The starting design was an antibody Fv modelled against a bacterial STAS domain-containing protein, with its heavy chain on the target's strands and its light chain mainly on the adjoining loops. All structures and changes in binding described here came from computation, not experiment.

Target sequence: MRAAMPEYYEIKIMGHLDLHWSDWFAGMKLTHLEGDETLLAGTLPDQAALHSLLERIRDLNLTLILVNCGSPSTQDADKNNKE

Starting design: VH: DVQLQESGPSLVKPSQTLSLTCSVTGDTRGFYFGSWIRKFPGNRLEYMGYVTLLGYPGYNPSLKSRISITRDTSKNQYYLDLNSVTTEDTATYYCANDDLDYWGQGTLVTVSA VL: DIVLTQSPATLSVTPGNSVSLSCRASQSVSDELHWYQQKSHESPRLLIKYASESLSGIPSRFSGSGSGTDFTLSINSVETEDFGMYFCQQEYTSPYTFGGGTKLEIK

The predicted pose of the binder on its target:
Amino acid sequence: MRAAMPEYYEIKIMGHLDLHWSDWFAGMKLTHLEGDETLLAGTLPDQAALHSLLERIRDLNLTLILVNCGSPSTQDADKNNKE
Amino acid sequence: DVQLQESGPSLVKPSQTLSLTCSVTGDTRGFYFGSWIRKFPGNRLEYMGYVTLLGYPGYNPSLKSRISITRDTSKNQYYLDLNSVTTEDTATYYCANDDLDYWGQGTLVTVSA
Amino acid sequence: DIVLTQSPATLSVTPGNSVSLSCRASQSVSDELHWYQQKSHESPRLLIKYASESLSGIPSRFSGSGSGTDFTLSINSVETEDFGMYFCQQEYTSPYTFGGGTKLEIK
Repeated sequence: MRAAMPEYYEIKIMGHLDLHWSDWFAGMKLTHLEGDETLLAGTLPDQAALHSLLERIRDLNLTLILVNCGSPSTQDADKNNKE
Repeated sequence: DVQLQESGPSLVKPSQTLSLTCSVTGDTRGFYFGSWIRKFPGNRLEYMGYVTLLGYPGYNPSLKSRISITRDTSKNQYYLDLNSVTTEDTATYYCANDDLDYWGQGTLVTVSA
Repeated sequence: DIVLTQSPATLSVTPGNSVSLSCRASQSVSDELHWYQQKSHESPRLLIKYASESLSGIPSRFSGSGSGTDFTLSINSVETEDFGMYFCQQEYTSPYTFGGGTKLEIK
């Protein structure tokens, strides 16, 4: 039951991605950040969806910087929530 | 649809901190960032920065030493703190969603001795 | 920062005529350029996104074109409710920047 619940992710990559490519990235919202980075933000339904997205990032030769997962809470950012 | 509303003081003295609140109501699904934008006298707009749902902020480098943007998800609010203000910080302040297609009404903040 | 230069600064037009507003970027922003309208005492209103993408609820007389560094907002047959400020905004690189605006006013 718990493994089937959607989780919210913020995924940061190196690179300047076309903002129109949301569908290629599991419908995640793409946002350009400082320093030629792109943020992907959105909910993913399960771990299989997360791994598929990460595989897509790898297949496009994009450098993965950070993966954060969590409920939308202002004080519970987990420093160890990489990858 | 989402609705945004700015609140805070309309007058701030030089050297003080300008503190504003954006209250978010309505359908907040897909509201992943909160942004702050200001409009100076003379119609110049400046993007100030954002805060993500997980609390990651990003700031315009021109403000980086003075600005803090934070959020409280339990209240559906996010906040702007701008330190050490001068009369040049007099502007109308807007909050907006991540796509900048939903904006608050704006609040005029005057910095005057 | 990417500088967006809008011209003209003021555009006087008789209702019923058509106008074009220019936005030039200091470097390429691809098609990541958006147009906003702001009337007196109102918040900005998104008119066109991604240079030319039309939006639900925006009159079809508004259209956008361009890519790279040169962009145009066209208003076919200006109506009296169209008078106000028009801004371009880029989201190609952080920080996002806005143009200085074009004031559209009655002739």

Binder residues carry H: (heavy) or L: (light), and target residues have no prefix. Numbering is sequential along each chain and follows no antibody scheme.

H:Y32 lay against Y8, K29, A41 and G42, while H:T52, H:L53 and H:L54 hydrogen-bonded to E10. H:D98 and H:D99 formed salt bridges with K29, and the light chain met H16, L19, H20, H32 and E34.

In trial 1, L:E32L weakened predicted binding. Leucine kept the contact with L19 and removed a charge near D18, but could not hydrogen-bond to H32 as glutamate had. The L:E91 backbone also lost its bond to H32, suggesting that these polar contacts outweighed the repulsion in this pose.

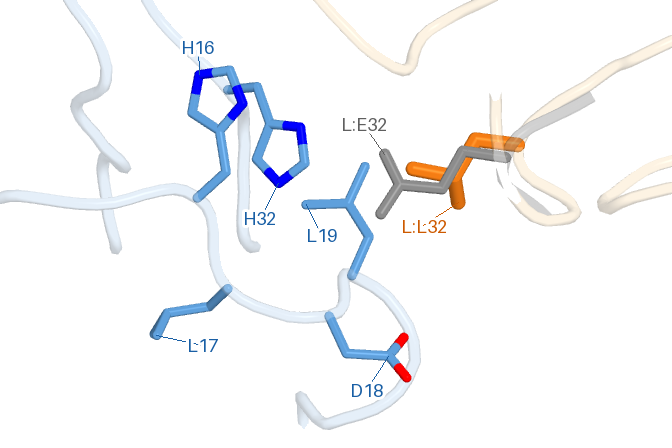
L:E32L near D18, L19 and H32, with the old side chain gray, the new one orange and target residues blue. In every panel, a dashed line is a polar contact in that particular model; the discussion ignores those that don't recur across predictions.

Trial 2 paired H:Y32F with L:V29I and left predicted binding about the same. Phenylalanine retained Y8, K29 and G42, though not A41, so the tyrosine hydroxyl seemed dispensable. L:29 made no stable target contact in either form.

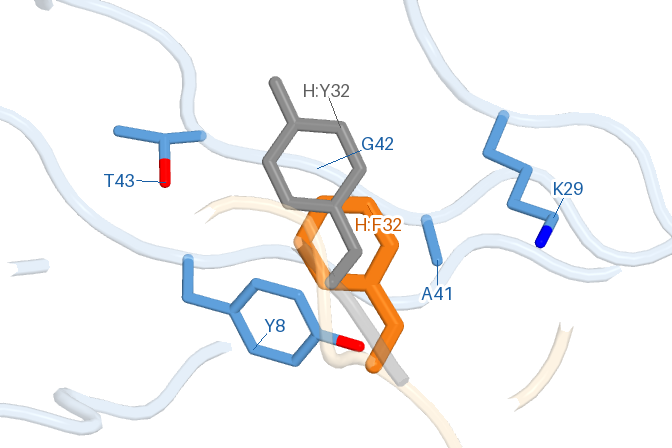
H:Y32F beside Y8, K29, A41 and G42.

Trial 3 combined H:F33N, H:L54Y, H:D99W and L:Y92T, and predicted binding was much weaker. The original residues had touched T31, E10, K29 and H16, among others. The mutant could not be placed reliably, so its contacts were unknown. Tryptophan cannot form a salt bridge with K29, but no single mutation could be blamed.

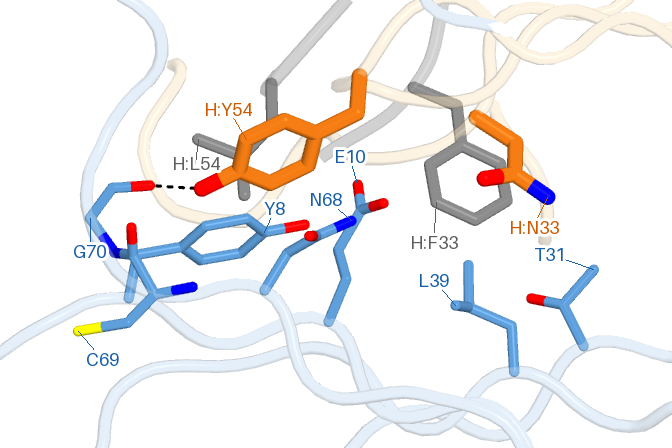
H:L54Y and H:F33N with Y8, E10, T31 and N68.

With H:F33L and H:L53I in trial 4, predicted binding hardly changed. H:L33 touched L39 in place of T31, and H:I53 preserved both the Y8 contact and the backbone bond to E10. Similar hydrophobic residues appeared acceptable here.

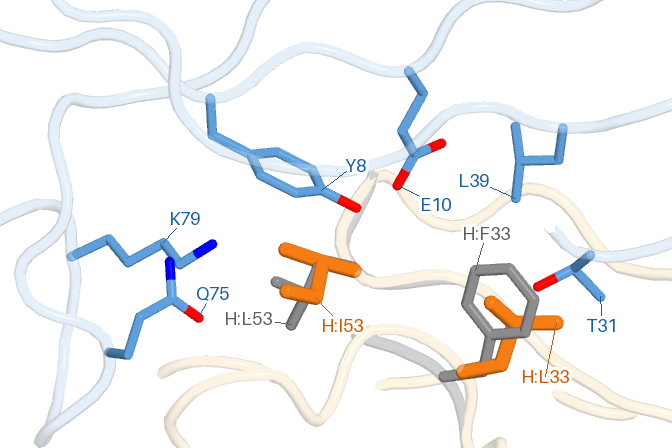
H:L53I and H:F33L near Y8, E10, T31 and L39, with the old binder overlaid on the new pose.

Trial 5 introduced H:Y50F, H:L54I, H:Y56R and L:Y50R, giving weaker predicted binding. H:R56 gained a salt bridge to E10 and a hydrogen bond to N68, but sat near the like charge of K12. H:I54 lost the backbone bond to E10, H:F50 moved from L33 to T31, and L:R50 only grazed L19 and H20, where tyrosine had rested. These costs probably exceeded the gains.

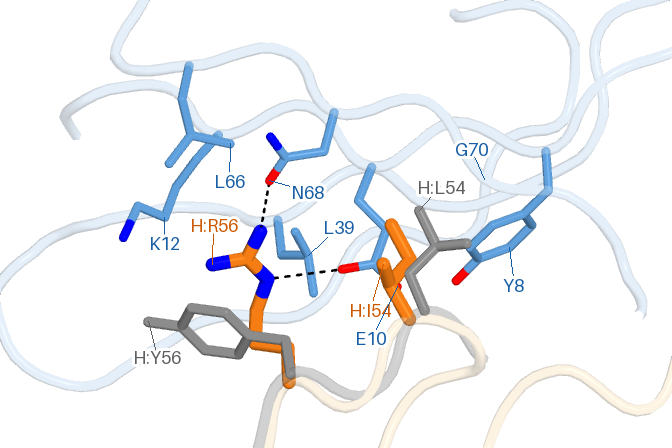
H:L54I and H:Y56R among E10, K12 and N68.

In trial 6, L:S94Q strengthened predicted binding and was carried into the running best. Serine had touched only E34, whereas the longer glutamine also reached L33, and H:Y50 gained a hydrogen bond to E34. An uncharged polar side chain plausibly suited this mixed hydrophobic and acidic patch.

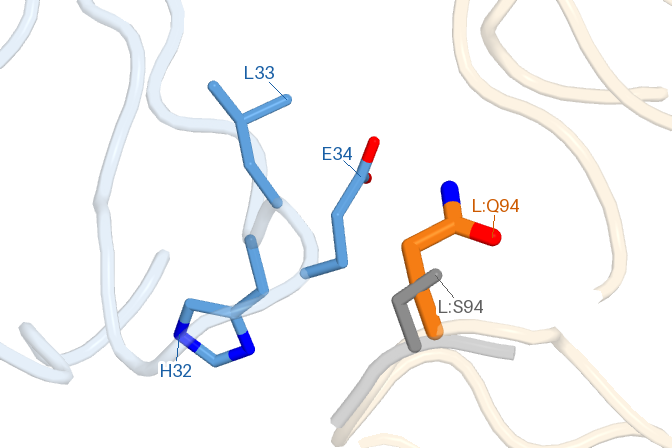
L:S94Q beside H32, L33 and E34.

Trial 7, H:T52R with H:L54R, made predicted binding far weaker. H:R52 formed salt bridges with E10 and E83, and H:R54 bonded to the backbone of C69 and G70. However, H:R52 also approached K12, and the H:L53 backbone lost its bond to E10. Long cations may have fitted poorly where threonine and leucine had sat snugly.

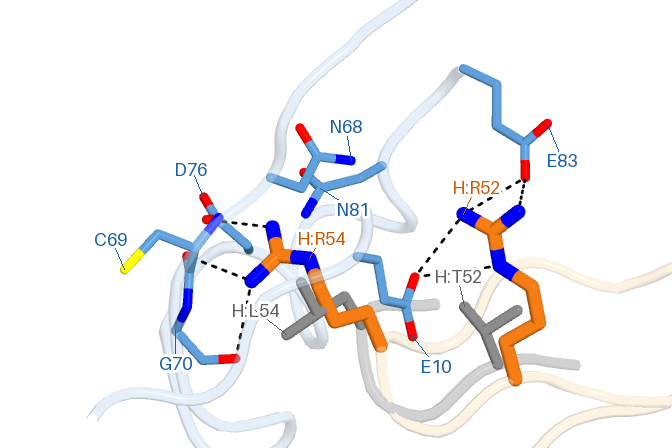
H:L54R and H:T52R with E10, C69, G70 and E83.

H:L54V, H:P57I, L:D31N and L:Y92F, tested in trial 8, sharply weakened predicted binding. The pose shifted, and the shorter H:V54 no longer reached N68, C69 or G70. L:N31 lost the hydrogen bond to H20, L:F92 lost its backbone bond to H32, and H:I57 stayed clear of the target. Both chains thus gave up contacts, although the individual costs were unresolved.

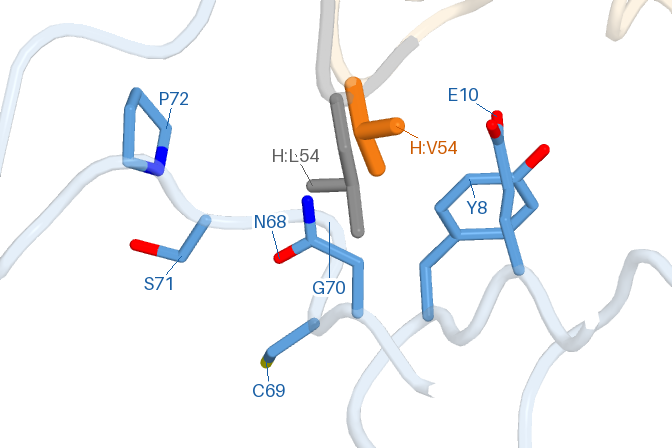
H:L54V near Y8, E10, N68, C69 and G70.

Trial 9 tested H:P57T alone, with essentially no change in predicted binding. Proline had only brushed E34 and threonine made no lasting contact, consistent with a peripheral position.

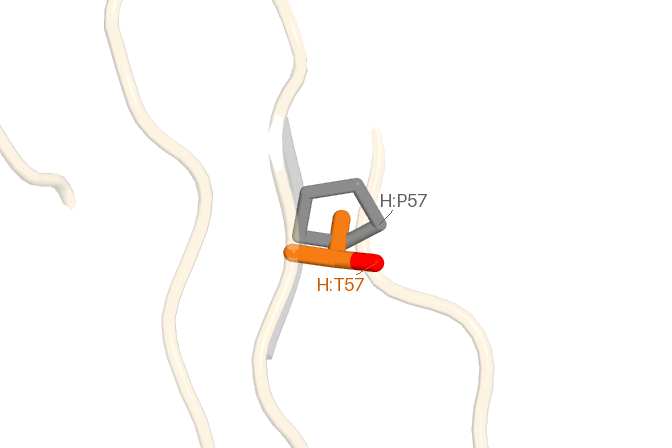
H:P57T, with the old binder overlaid on the new pose and no target residue near enough to draw.

In trial 10, H:T52S, H:Y56R, L:D31N and L:Q94S together gave much weaker predicted binding. H:S52 still hydrogen-bonded to E10 but, lacking threonine's methyl group, no longer nestled against it. H:R56 kept L66 but lost N68, and L:N31 lost the bond to H20. The reversion at L:94 retained L33 and E34, although the bond from H:Y50 to E34 disappeared. Several small losses may have added up.

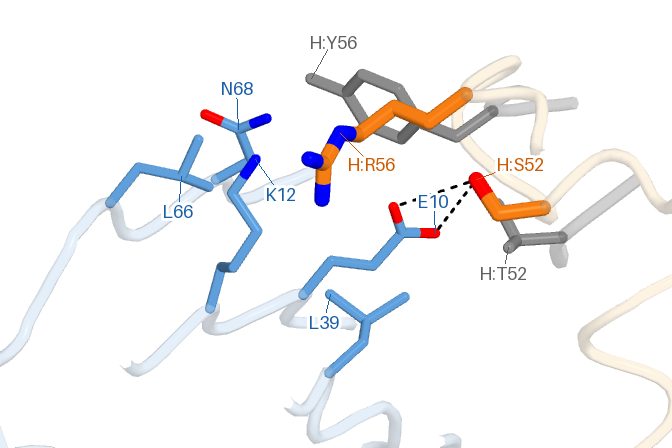
H:Y56R and H:T52S near E10, L66 and N68.

L:Y92F on its own, in trial 11, left predicted binding roughly level. The bonds to H16 and H32 came from the backbone and survived removal of the hydroxyl, as did the contact with H16. This mutation alone was therefore unlikely to explain trial 8.

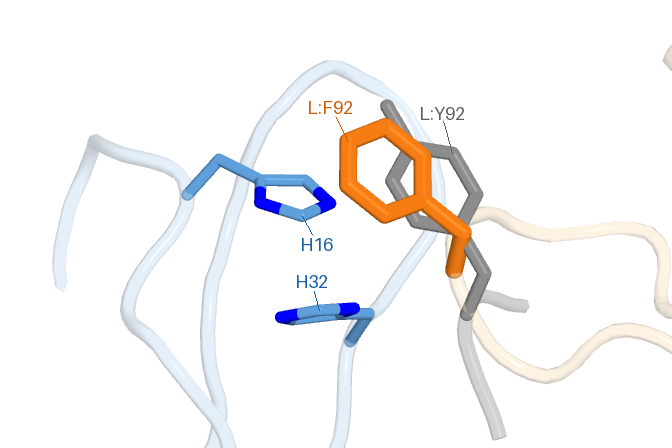
L:Y92F beside H16 and H32.

Trial 12 brought together H:Y50R, H:T52M, L:Y50K and L:Y96L, and predicted binding became far weaker. In a shifted pose, H:R50 lost tyrosine's hold on L33 and E34, and H:M52 touched E10 and L39 without hydrogen-bonding. L:K50 left H20, and L:L96 gave up a faint contact with T31. Flexible cations were probably poor substitutes for the rings at H:50 and L:50.

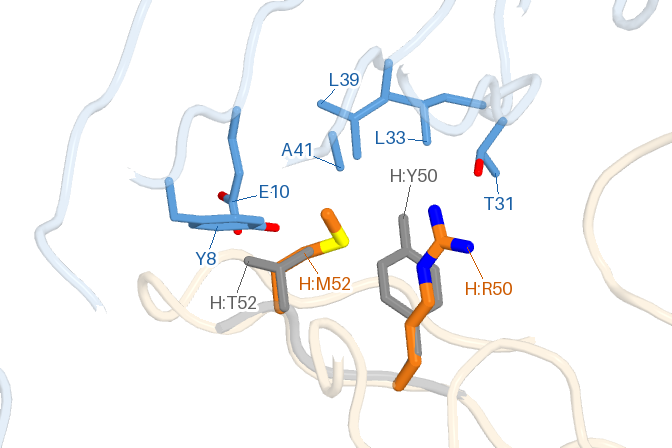
H:T52M and H:Y50R near E10, T31, L33 and L39, with the old binder overlaid on the new pose.

Predicted binding for H:T52Q with H:L53F, in trial 13, was weaker. Both residues kept their bonds to E10, and glutamine added L39, but H:F53 lost P72 and H:L54 lost C69. Crowding was possible, though the contacts did not clearly explain the result.

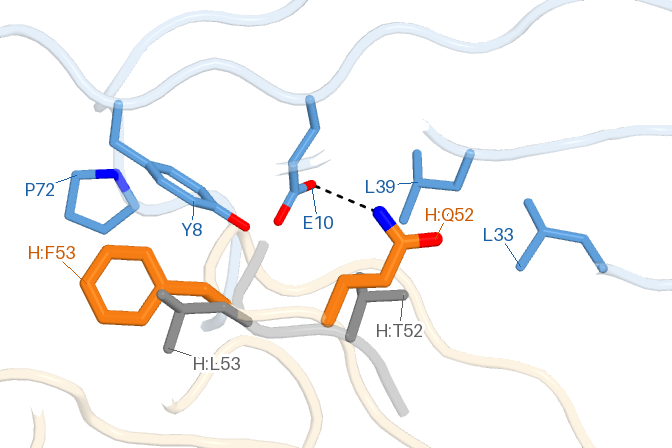
H:L53F and H:T52Q with Y8, E10, L39 and P72.

Trial 14 paired H:Y56L with L:Y92Q, and stronger predicted binding made it the running best. The pose shifted, with H:L56 lying against K12 where tyrosine had met L66 and N68. L:Q92 released H16 but kept its backbone bond to H32, and L:Q94 gained a main-chain hydrogen bond with H32. L:E32 lost both its bond to H32 and its proximity to D18. The new seating may have helped, but neither mutation was isolated.

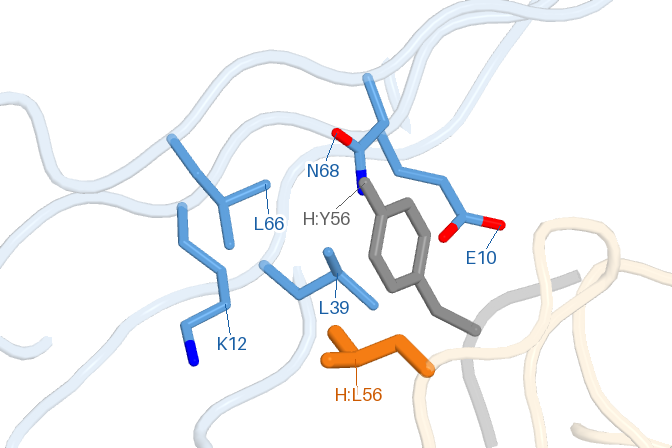
H:Y56L near K12, L66 and N68.

In trial 15, H:F31S, H:P57T, L:E91G and L:T93I made predicted binding stronger, and all were carried forward. L:T93 had hydrogen-bonded to the backbone of H32, whereas isoleucine lay against both H16 and H32. L:91 only skimmed L19 before and after, and neither heavy-chain position held a stable contact. Hydrophobic cover for the histidines was a plausible contributor, as was removal of a charge near L19, but the mutations were not separated.

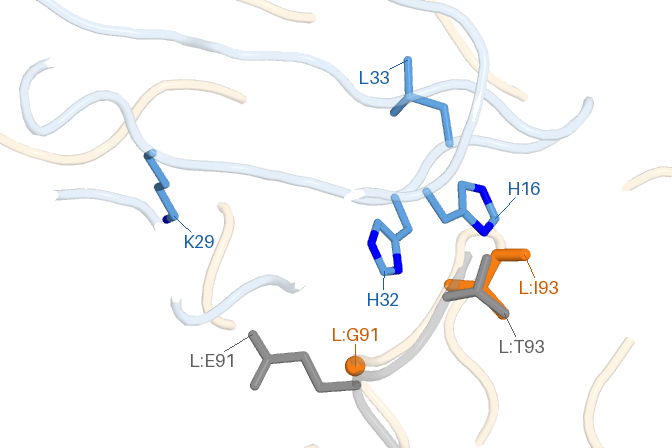
L:T93I and L:E91G with H16, K29, H32 and L33.

Trial 16, H:G26K, made no appreciable difference to predicted binding. Neither residue engaged the target steadily. Elsewhere, H:D98 stayed against K29 but lost its salt bridge.

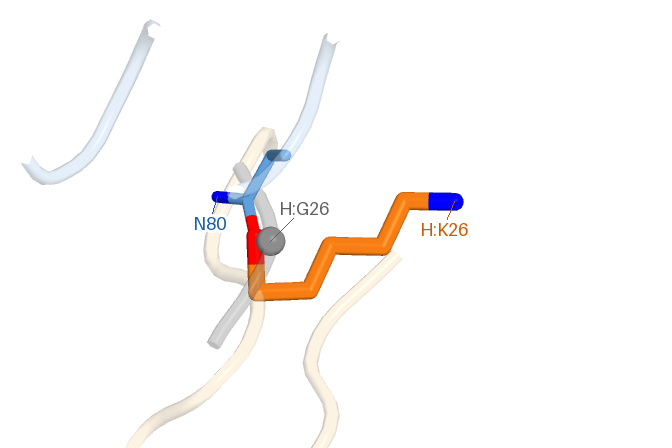
H:G26K with target residue N80.

The overall best was the design from trial 15, carrying H:F31S, H:Y56L, H:P57T, L:E91G, L:Y92Q, L:T93I and L:S94Q. Its interface was modelled with confidence, and its predicted binding was far stronger than that of the starting design.

Final design: VH: DVQLQESGPSLVKPSQTLSLTCSVTGDTRGSYFGSWIRKFPGNRLEYMGYVTLLGLTGYNPSLKSRISITRDTSKNQYYLDLNSVTTEDTATYYCANDDLDYWGQGTLVTVSA VL: DIVLTQSPATLSVTPGNSVSLSCRASQSVSDELHWYQQKSHESPRLLIKYASESLSGIPSRFSGSGSGTDFTLSINSVETEDFGMYFCQQGQIQPYTFGGGTKLEIK

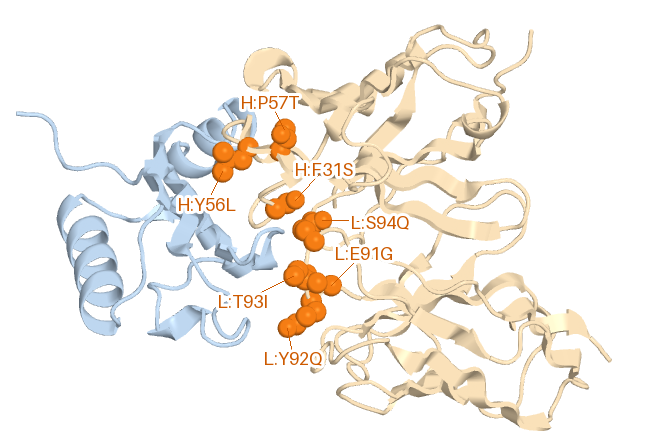
The final complex, with the target pale blue, the binder pale orange and side chains differing from the start as orange spheres.

On the target's strands, the predictions favored an aromatic ring at H:32 over Y8 and K29, hydrophobic residues at H:33 and H:53, and tyrosine at H:50 against L33. Around E10 they favored a compact hydrogen-bonding threonine at H:52, backbone bonds from H:53 and H:54, and leucine at H:54 reaching N68 to G70. The best design also kept aspartates at H:98 and H:99 for K29 and placed leucine at H:56 against K12.

On the light-chain side, they favored acidic residues at L:31 and L:32 near H20 and L19, backbone bonds to H32 from L:92 and L:94, isoleucine at L:93 over the histidines, and glutamine at L:94 reaching L33. Leucine at L:32 was disfavored. So were all tested combinations with bulkier residues at H:52, arginine at H:54 or H:56, or cations at H:50 or L:50, even when new salt bridges formed.